Nanobody variants against a LuxR-type helix-turn-helix protein

The surface covered by the starting nanobody was a helix, the loop after it and part of the N-terminal segment of an HTH luxR-type domain-containing protein from Roseobacteraceae. All structures were computed, and each mutation's effect was inferred from a predicted interface rather than measured.

Target, possibly one domain of the protein: METISLNTFTPSHSNFVPVMAPGITPPDDLKPSLTRRETEVLTWVACGKSNGCIADILGISYHTVDTHIRRIMLKFDVVSRTTAAVKAAQLGMLPAV

Starting nanobody: QVQLQESGGGLVQPGGSLRLSCAASGSISIIGIMGWYRQAPGKQRELVAAITRRGNTGYADSVKGRFTISRDNAKNTVYLQMNSLKPEDTAVYYCTALTLEDLRWYWGQGTQVTVSS

Predicted starting complex, target first:
């Protein structure tokens, strides 16, 4: 069985619209803890950079970027890297670029 | 190791409905995200819908309002309710799952959906 990331095919605009599950409404206690590297990766996602571009910018492998994005999506409980970036920006977690 | 088994595909008239199911089995694993991709002949695979363990969803623009994704965490099963089907929905639909433990995407073998009058 081959493993393919949901976000590796379209690093730019996502067709997904985030929807909060019913009964889950806490505003600020869902602020995930990101590592320094995860914050760097997600900042470049917010700037519209592809995973390949992020790998080049940070001097790490494409696989490492992809692994960070999978972990970020799980931490934010979202299905796309773009939604994670939007949530992080709304929560003030991303530095200015 | 996770194995994904899709079911519920078939032939349906335009405007009809189908419900796809996909059950995950294998070693004990926590599945963070489950979802569906589709691939029509001669086209690139496209993401259709995905759902997190807590029930947060996302949909492709082309299926919003017509398709609904849901999951049963106790059964490790994801469902795709497809309503108001159109000929352009014709594709092989693949189930996917992202596990927490190894951070790997797993894929089913696909189920054919054909919308034809």

Numbering ran sequentially along each chain rather than by an antibody scheme. All mutations were in the binder, and the starting design served as the first lead.

1. N56W and L98Y replaced Asn56 in CDR2, which hydrogen-bonded to the side chain and backbone of target Asp77, and Leu98 in CDR3, which lay against target Arg70 and Leu74. Versus the current lead, the pair was predicted to bind far worse. No reliable pose emerged. Lost hydrogen bonds or crowding by the rings could have been responsible.

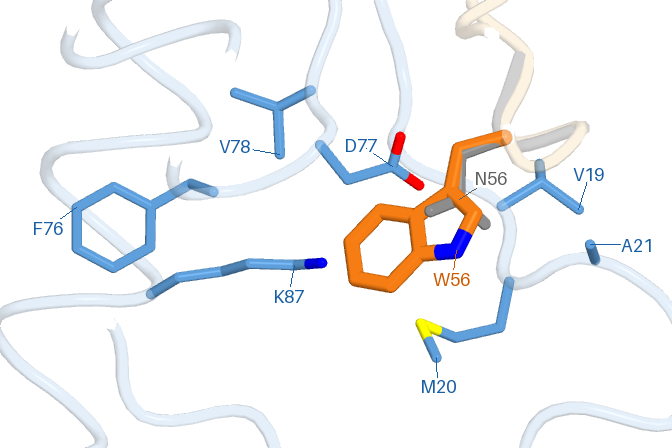
N56W overlaid on the earlier pose near target Phe76, Asp77 and Val78, with the old side chain gray, the new one orange and target residues blue. Dashes in these pictures mark polar contacts in a single prediction; a bond that most other predictions lack is treated as absent in the text.

2. T52I and T96W changed CDR2's Thr52, which hydrogen-bonded to target Asp77 and touched Val78, and CDR3's Thr96, which had no steady contact. Next to the current lead, this variant was expected to bind far worse. The model could not place it confidently. Isoleucine lacks threonine's hydroxyl, though the bulky tryptophan may also have interfered.

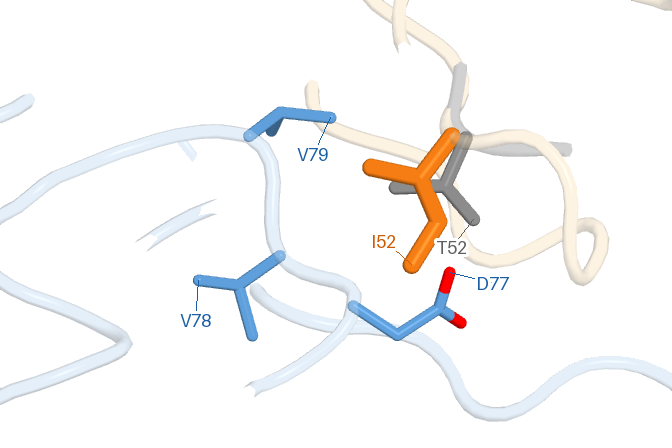
T52I overlaid on the earlier pose beside target Asp77, Val78 and Val79.

3. I33L, Y59N and L103M altered CDR1's Ile33, nestled against target Met73, Leu74 and Val79; CDR2's Tyr59, without steady contact; and CDR3's Leu103, whose backbone hydrogen-bonded to target Arg70. Their predicted effect was to reduce binding sharply. Leu33 traded Met73 for target Phe9, Asn59 made a backbone hydrogen bond with target Val17, and Met103 kept its bond while touching target Arg70, Arg71 and Leu74. The added contacts did not compensate, perhaps because leucine fitted the hydrophobic patch differently.

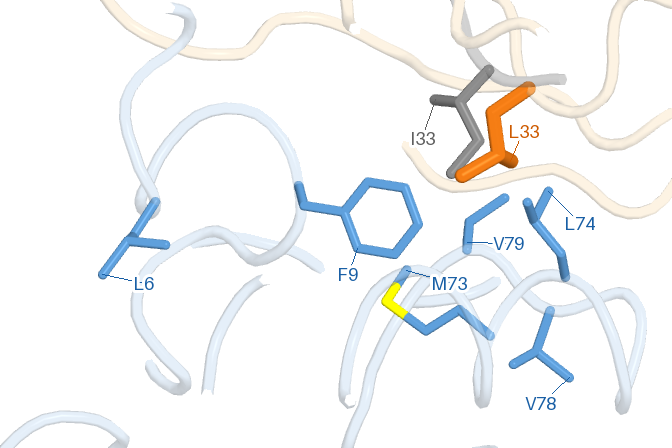
I33L among target Phe9, Met73, Leu74 and Val79.

4. S29F and L98M replaced CDR1's Ser29, which had no steady contact, and Leu98, resting on target Arg70 and Leu74. Versus the current lead, modelled binding was worse. The pose differed, yet Met98 touched the same residues and Phe29 gained no partner, so the contacts left the decline unexplained.

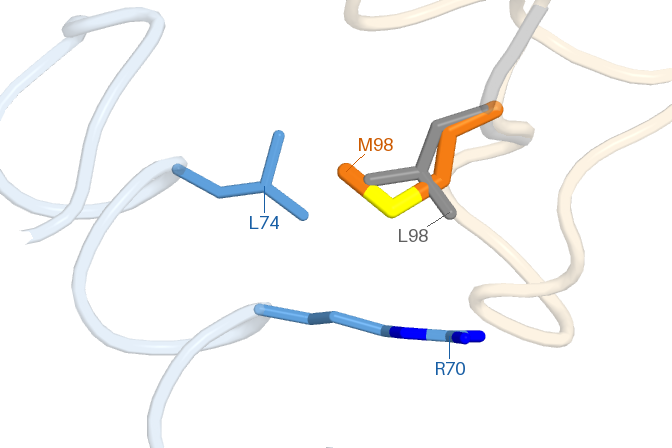
L98M beside target Arg70 and Leu74, with the old binder overlaid on the new pose.

5. I28N, L100E and E101Q changed CDR3's Leu100, which leaned on target Leu74, and two residues without steady contacts, Ile28 in CDR1 and Glu101 in CDR3. Next to the current lead, this variant was predicted to bind better, and it became the lead. The pose shifted, Glu100 still touched Leu74, and the other two remained unengaged. No new contact at these positions explained the gain.

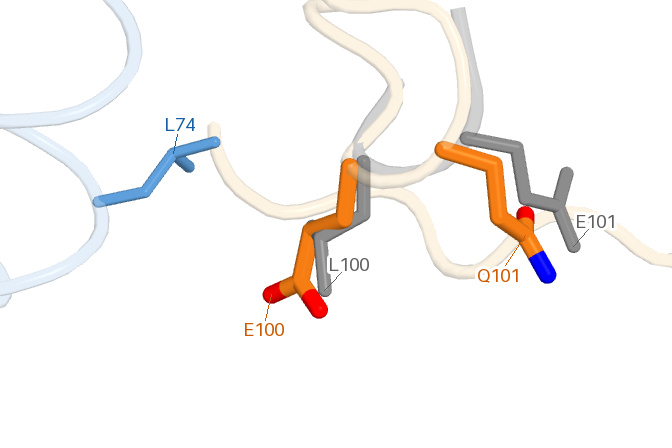
L100E and E101Q, shown with target Leu74.

6. T99I and R104E replaced CDR3 residues that only grazed the target, Thr99 at Leu74 and Arg104 at Arg70. Their computed effect was to leave binding about as it was, and the lead was retained. In a shifted pose, Glu104 formed a salt bridge with Arg70 while Ile99 lost contact. The charge pairing may have been too exposed to help, or offset by the other mutation.

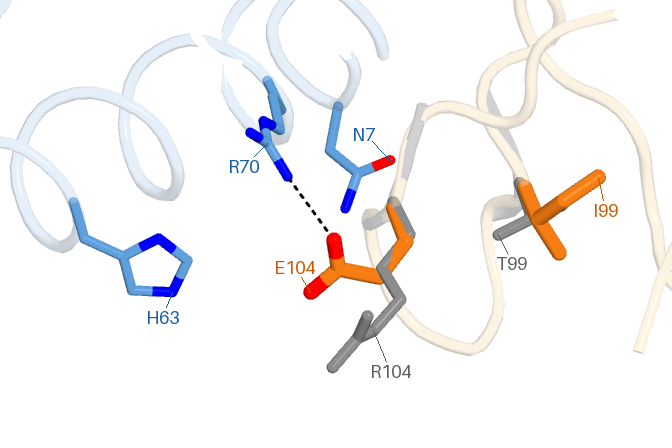
R104E and T99I with target Asn7, His63 and Arg70, the old binder overlaid on the new pose.

7. G32Y and R54Y put tyrosines in place of CDR1's Gly32, which brushed target Leu74, and CDR2's Arg54, which lay against target Asp77. Versus the current lead, the pair was expected to bind far worse. Its placement was uncertain. A ring may not have fitted where glycine sat, and position 54 lost a positive charge beside an acid.

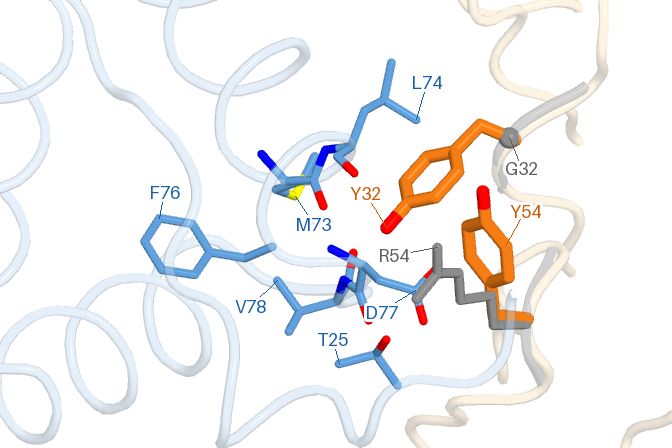
G32Y and R54Y overlaid on the earlier pose near target Leu74 and Asp77.

8. I51P, T52R and R104N changed CDR2's Ile51, lightly touching target Val79; Thr52, bonded to target Asp77; and Arg104, grazing target Arg70. Next to the current lead, this variant had far worse predicted binding. No dependable pose was found. Proline could have distorted the strand entering CDR2, and arginine may have been too long for threonine's place.

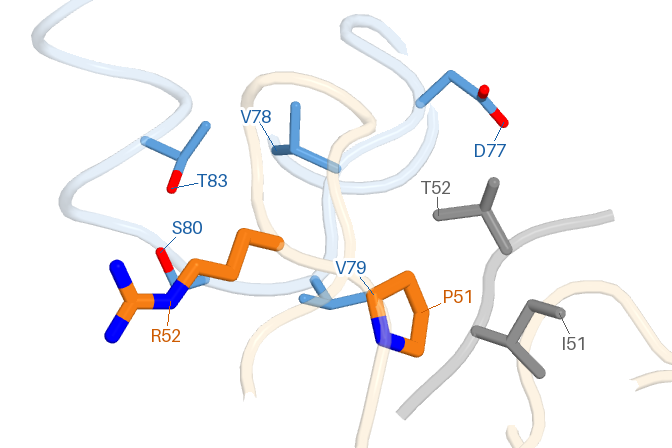
T52R and I51P overlaid on the earlier pose by target Asp77, Val78 and Val79.

9. L98F and L103F replaced Leu98, on target Arg70 and Leu74, and Leu103, which now touched target Arg71 besides bonding to Arg70. Their modelled effect was to weaken binding greatly. The complex could not be predicted with confidence. As in variant 1, an aromatic ring may have been too bulky against the helix.

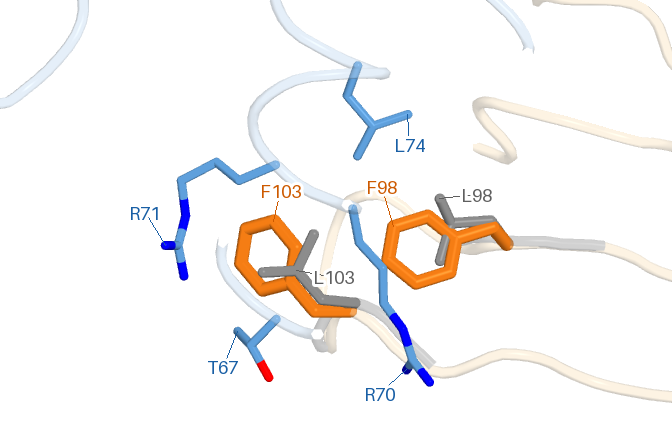
L103F and L98F overlaid on the earlier pose along target Arg70, Arg71 and Leu74.

10. I33L, T52H and L103D altered the residues that met target Met73, Leu74 and Val79 (Ile33), Asp77 and Val78 (Thr52), and Arg70 and Arg71 (Leu103). Versus the current lead, the variant was computed to bind far worse. It had no trustworthy pose. Any attraction between Asp103 and the arginines apparently could not make up for disturbing these contacts together.

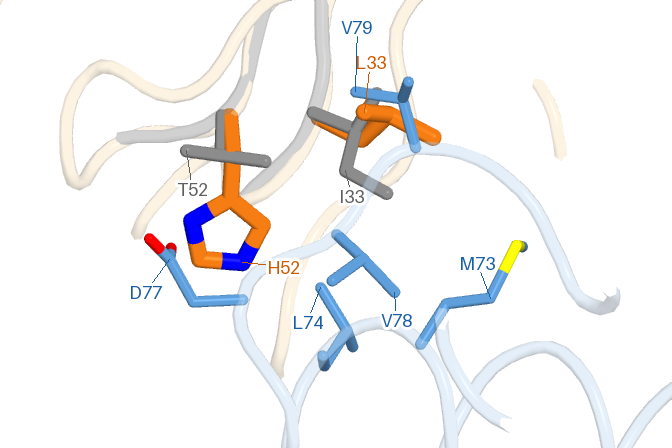
I33L and T52H overlaid on the earlier pose near target Met73, Leu74, Asp77 and Val79.

11. I33T, R54N and L98I changed Ile33 on the target's hydrophobic patch, Arg54 on target Asp77, and Leu98 on target Arg70 and Leu74. Next to the current lead, this variant was predicted to bind worse. Asn54 hydrogen-bonded to Asp77, Ile98 kept leucine's partners, and binder Asp61 gained a hydrogen bond to target Thr10. The smaller, polar Thr33 only skimmed target Leu74, Val78 and Val79, a plausible source of the loss.

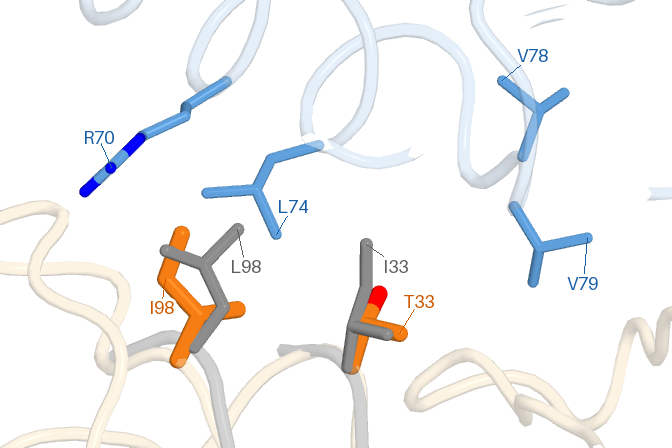
I33T and L98I with target Arg70, Leu74 and Val79, the old binder overlaid on the new pose.

12. G32T, T99R and E100G replaced residues around target Leu74, which Gly32 and Thr99 brushed and Glu100 pressed against. Their expected effect was to reduce binding. Thr32 settled onto Leu74, but Arg99 and Gly100 had no steady contact. Removing the side chain at 100 may have cost more than threonine added.

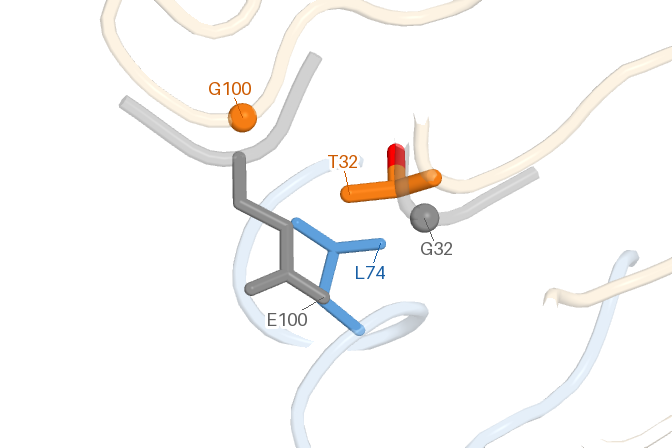
G32T and E100G around target Leu74.

13. T52K and N56K put lysines in place of Thr52 and Asn56, both hydrogen-bonded to target Asp77. Versus the current lead, predicted binding was far worse. No convincing pose formed. This aspartate seemed to need short, well-placed hydrogen-bond donors more than opposite charge.

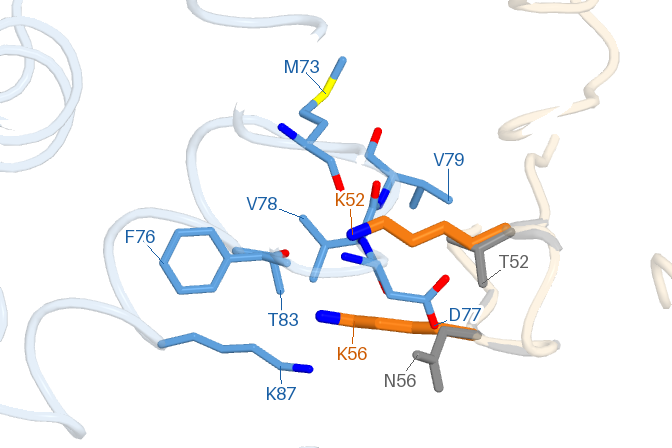
T52K and N56K overlaid on the earlier pose near target Asp77, Val78 and Lys87.

14. N56R, E100R and L103I changed Asn56 at target Asp77, Glu100 at target Leu74, and Leu103 at target Arg70 and Arg71. Next to the current lead, this variant was modelled as binding far worse. In a shifted pose, Arg56 left Asp77, touched target Val78 and formed a salt bridge with target Asp28, but came close to the like-charged target Lys87. Arg100 only grazed Leu74, while Ile103 kept its contacts and added Leu74. Lost hydrogen bonds and repulsion probably outweighed the bridge.

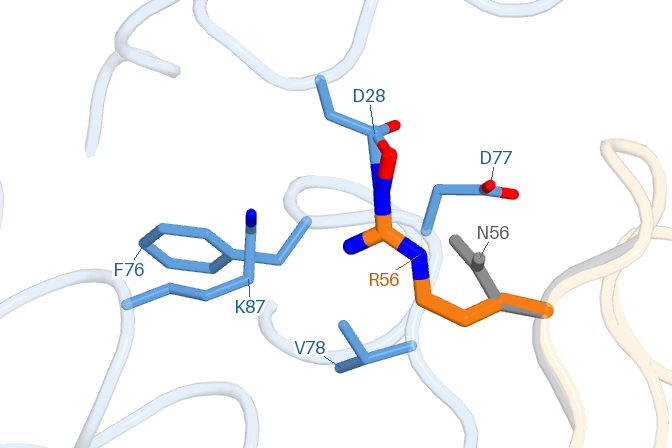
N56R among target Asp28, Asp77, Val78 and Lys87, with the old binder overlaid on the new pose.

15. I33W, R54Y and E100L replaced Ile33 on the hydrophobic patch, Arg54 on target Asp77, and Glu100 on target Leu74. Their predicted effect was to cut binding steeply. The pose was unreliable. Tryptophan may have overfilled isoleucine's site, although the other mutations, including the return to Leu100, could have contributed.

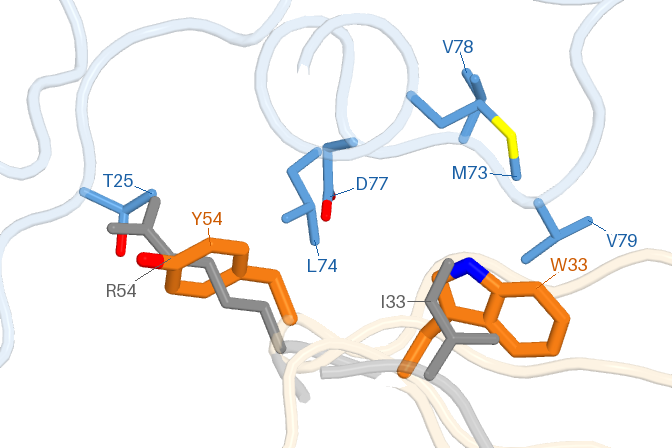
I33W and R54Y near target Met73, Leu74, Asp77 and Val79.

16. S29F and G58E changed Ser29, still without steady contact, and CDR2's Gly58, which grazed target Val79. Versus the current lead, the pair was predicted to bind better, and it became the lead. Glu58 lay against Val79, while Phe29 remained unengaged. The pose shifted, and Arg54 now touched target Asp28, hydrogen-bonded to the backbone of target Pro26, and bonded through its own backbone to target Asp77. This broader contact may explain the gain, though neither mutation was tested alone.

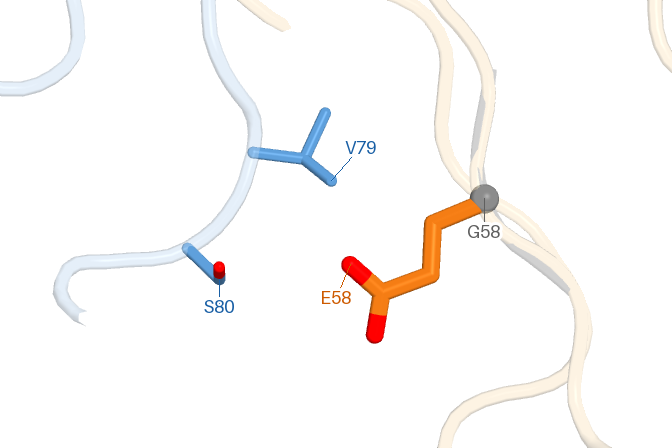
G58E beside target Val79 and Ser80, with the old binder overlaid on the new pose.

17. I33V and E100G shortened Ile33, on target Met73, Leu74 and Val79, and Glu100. In the new lead, Glu100 touched target Gly23, Ile24, Thr25 and Leu74, hydrogen-bonding to the Ile24 and Thr25 backbone and the Thr25 side chain. Next to the current lead, this variant was expected to bind far worse. The pose moved, Val33 only skimmed target Val78 and Val79, Gly100 merely brushed Leu74, and Arg54 lost its bond to target Pro26. Both side chains were probably too short to hold their partners.

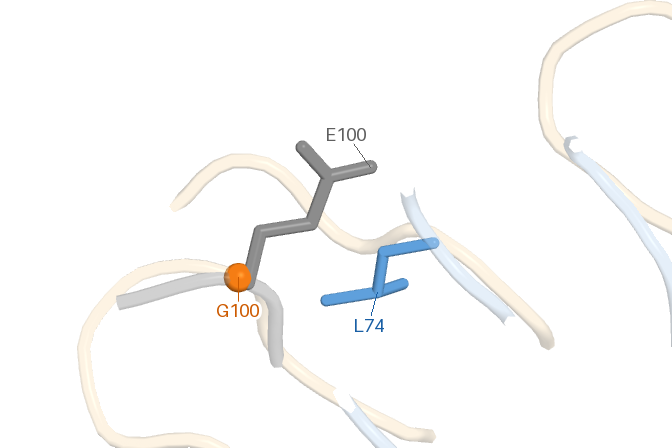
E100G beside target Leu74, with the old binder overlaid on the new pose.

18. I30L, L103S and R104Y replaced CDR1's Ile30, on target Pro22; Leu103, on target Ile24, Arg70 and Arg71; and Arg104, grazing Arg70. Their computed effect was to reduce binding greatly. Leu30 lost contact, Ser103 kept only the backbone bond to Arg70, and Tyr104 still just grazed it. As the pose shifted, Ile33 left target Leu74 and Arg54 left target Pro26 and Asp28. Lost hydrophobic packing may have loosened the wider interface.

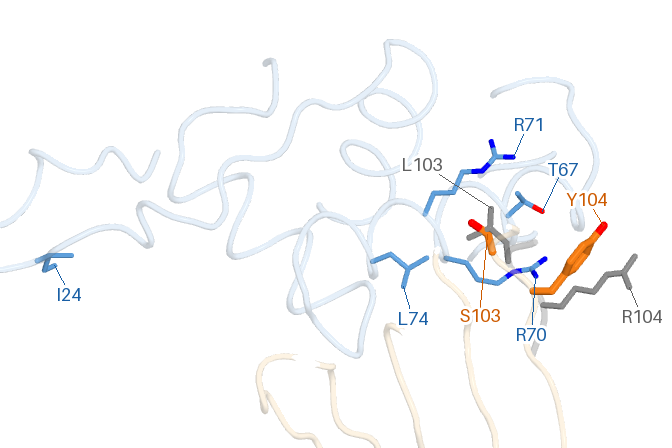
L103S and R104Y near target Ile24, Arg70 and Arg71.

The best design overall was variant 16, carrying I28N, S29F, G58E, L100E and E101Q. It had a confidently modelled interface and was predicted to bind far better than the start.

Final nanobody: QVQLQESGGGLVQPGGSLRLSCAASGSNFIIGIMGWYRQAPGKQRELVAAITRRGNTEYADSVKGRFTISRDNAKNTVYLQMNSLKPEDTAVYYCTALTEQDLRWYWGQGTQVTVSS

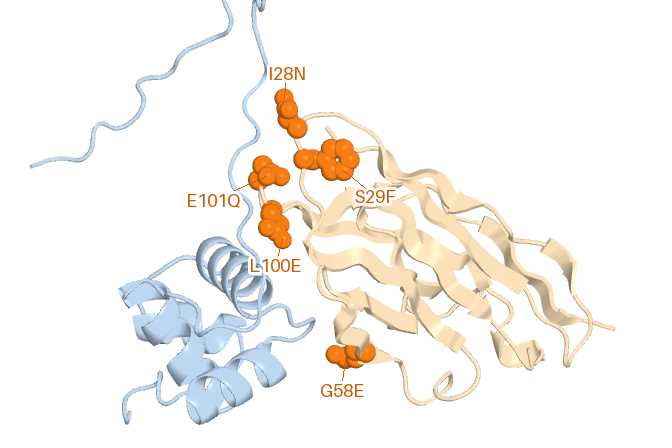
The final complex, with the target pale blue, the binder pale orange and side chains that differ from the start as orange spheres.

Since mutations always came in groups, the preferences at single positions remained inferences. The predictions favored medium-sized aliphatic side chains on the target's helix and hydrophobic patch: Ile33 on Met73, Leu74 and Val79, Leu98 on Arg70 and Leu74, and Leu103 on Ile24, Arg70 and Arg71. Binder Trp105 also covered Arg70, and binder Ala50 and Glu58 covered Val79.

Around target Asp77, they favored the short hydrogen-bond donors Thr52 and Asn56, with Arg54 forming salt bridges to target Asp77 and Asp29 despite nearby Lys87. Along the target loop from Pro22 to Thr25, they favored Ile30 and Arg53 for packing and Glu100 as a hydrogen-bond acceptor.

Variants fared worse when they carried aromatic rings at binder positions 32, 33, 54, 98 or 103, bulky or long basic residues at 52 or 56, or smaller side chains at 33, 100 or 103. A new salt bridge did not ensure a predicted gain, and close fit appeared to matter more.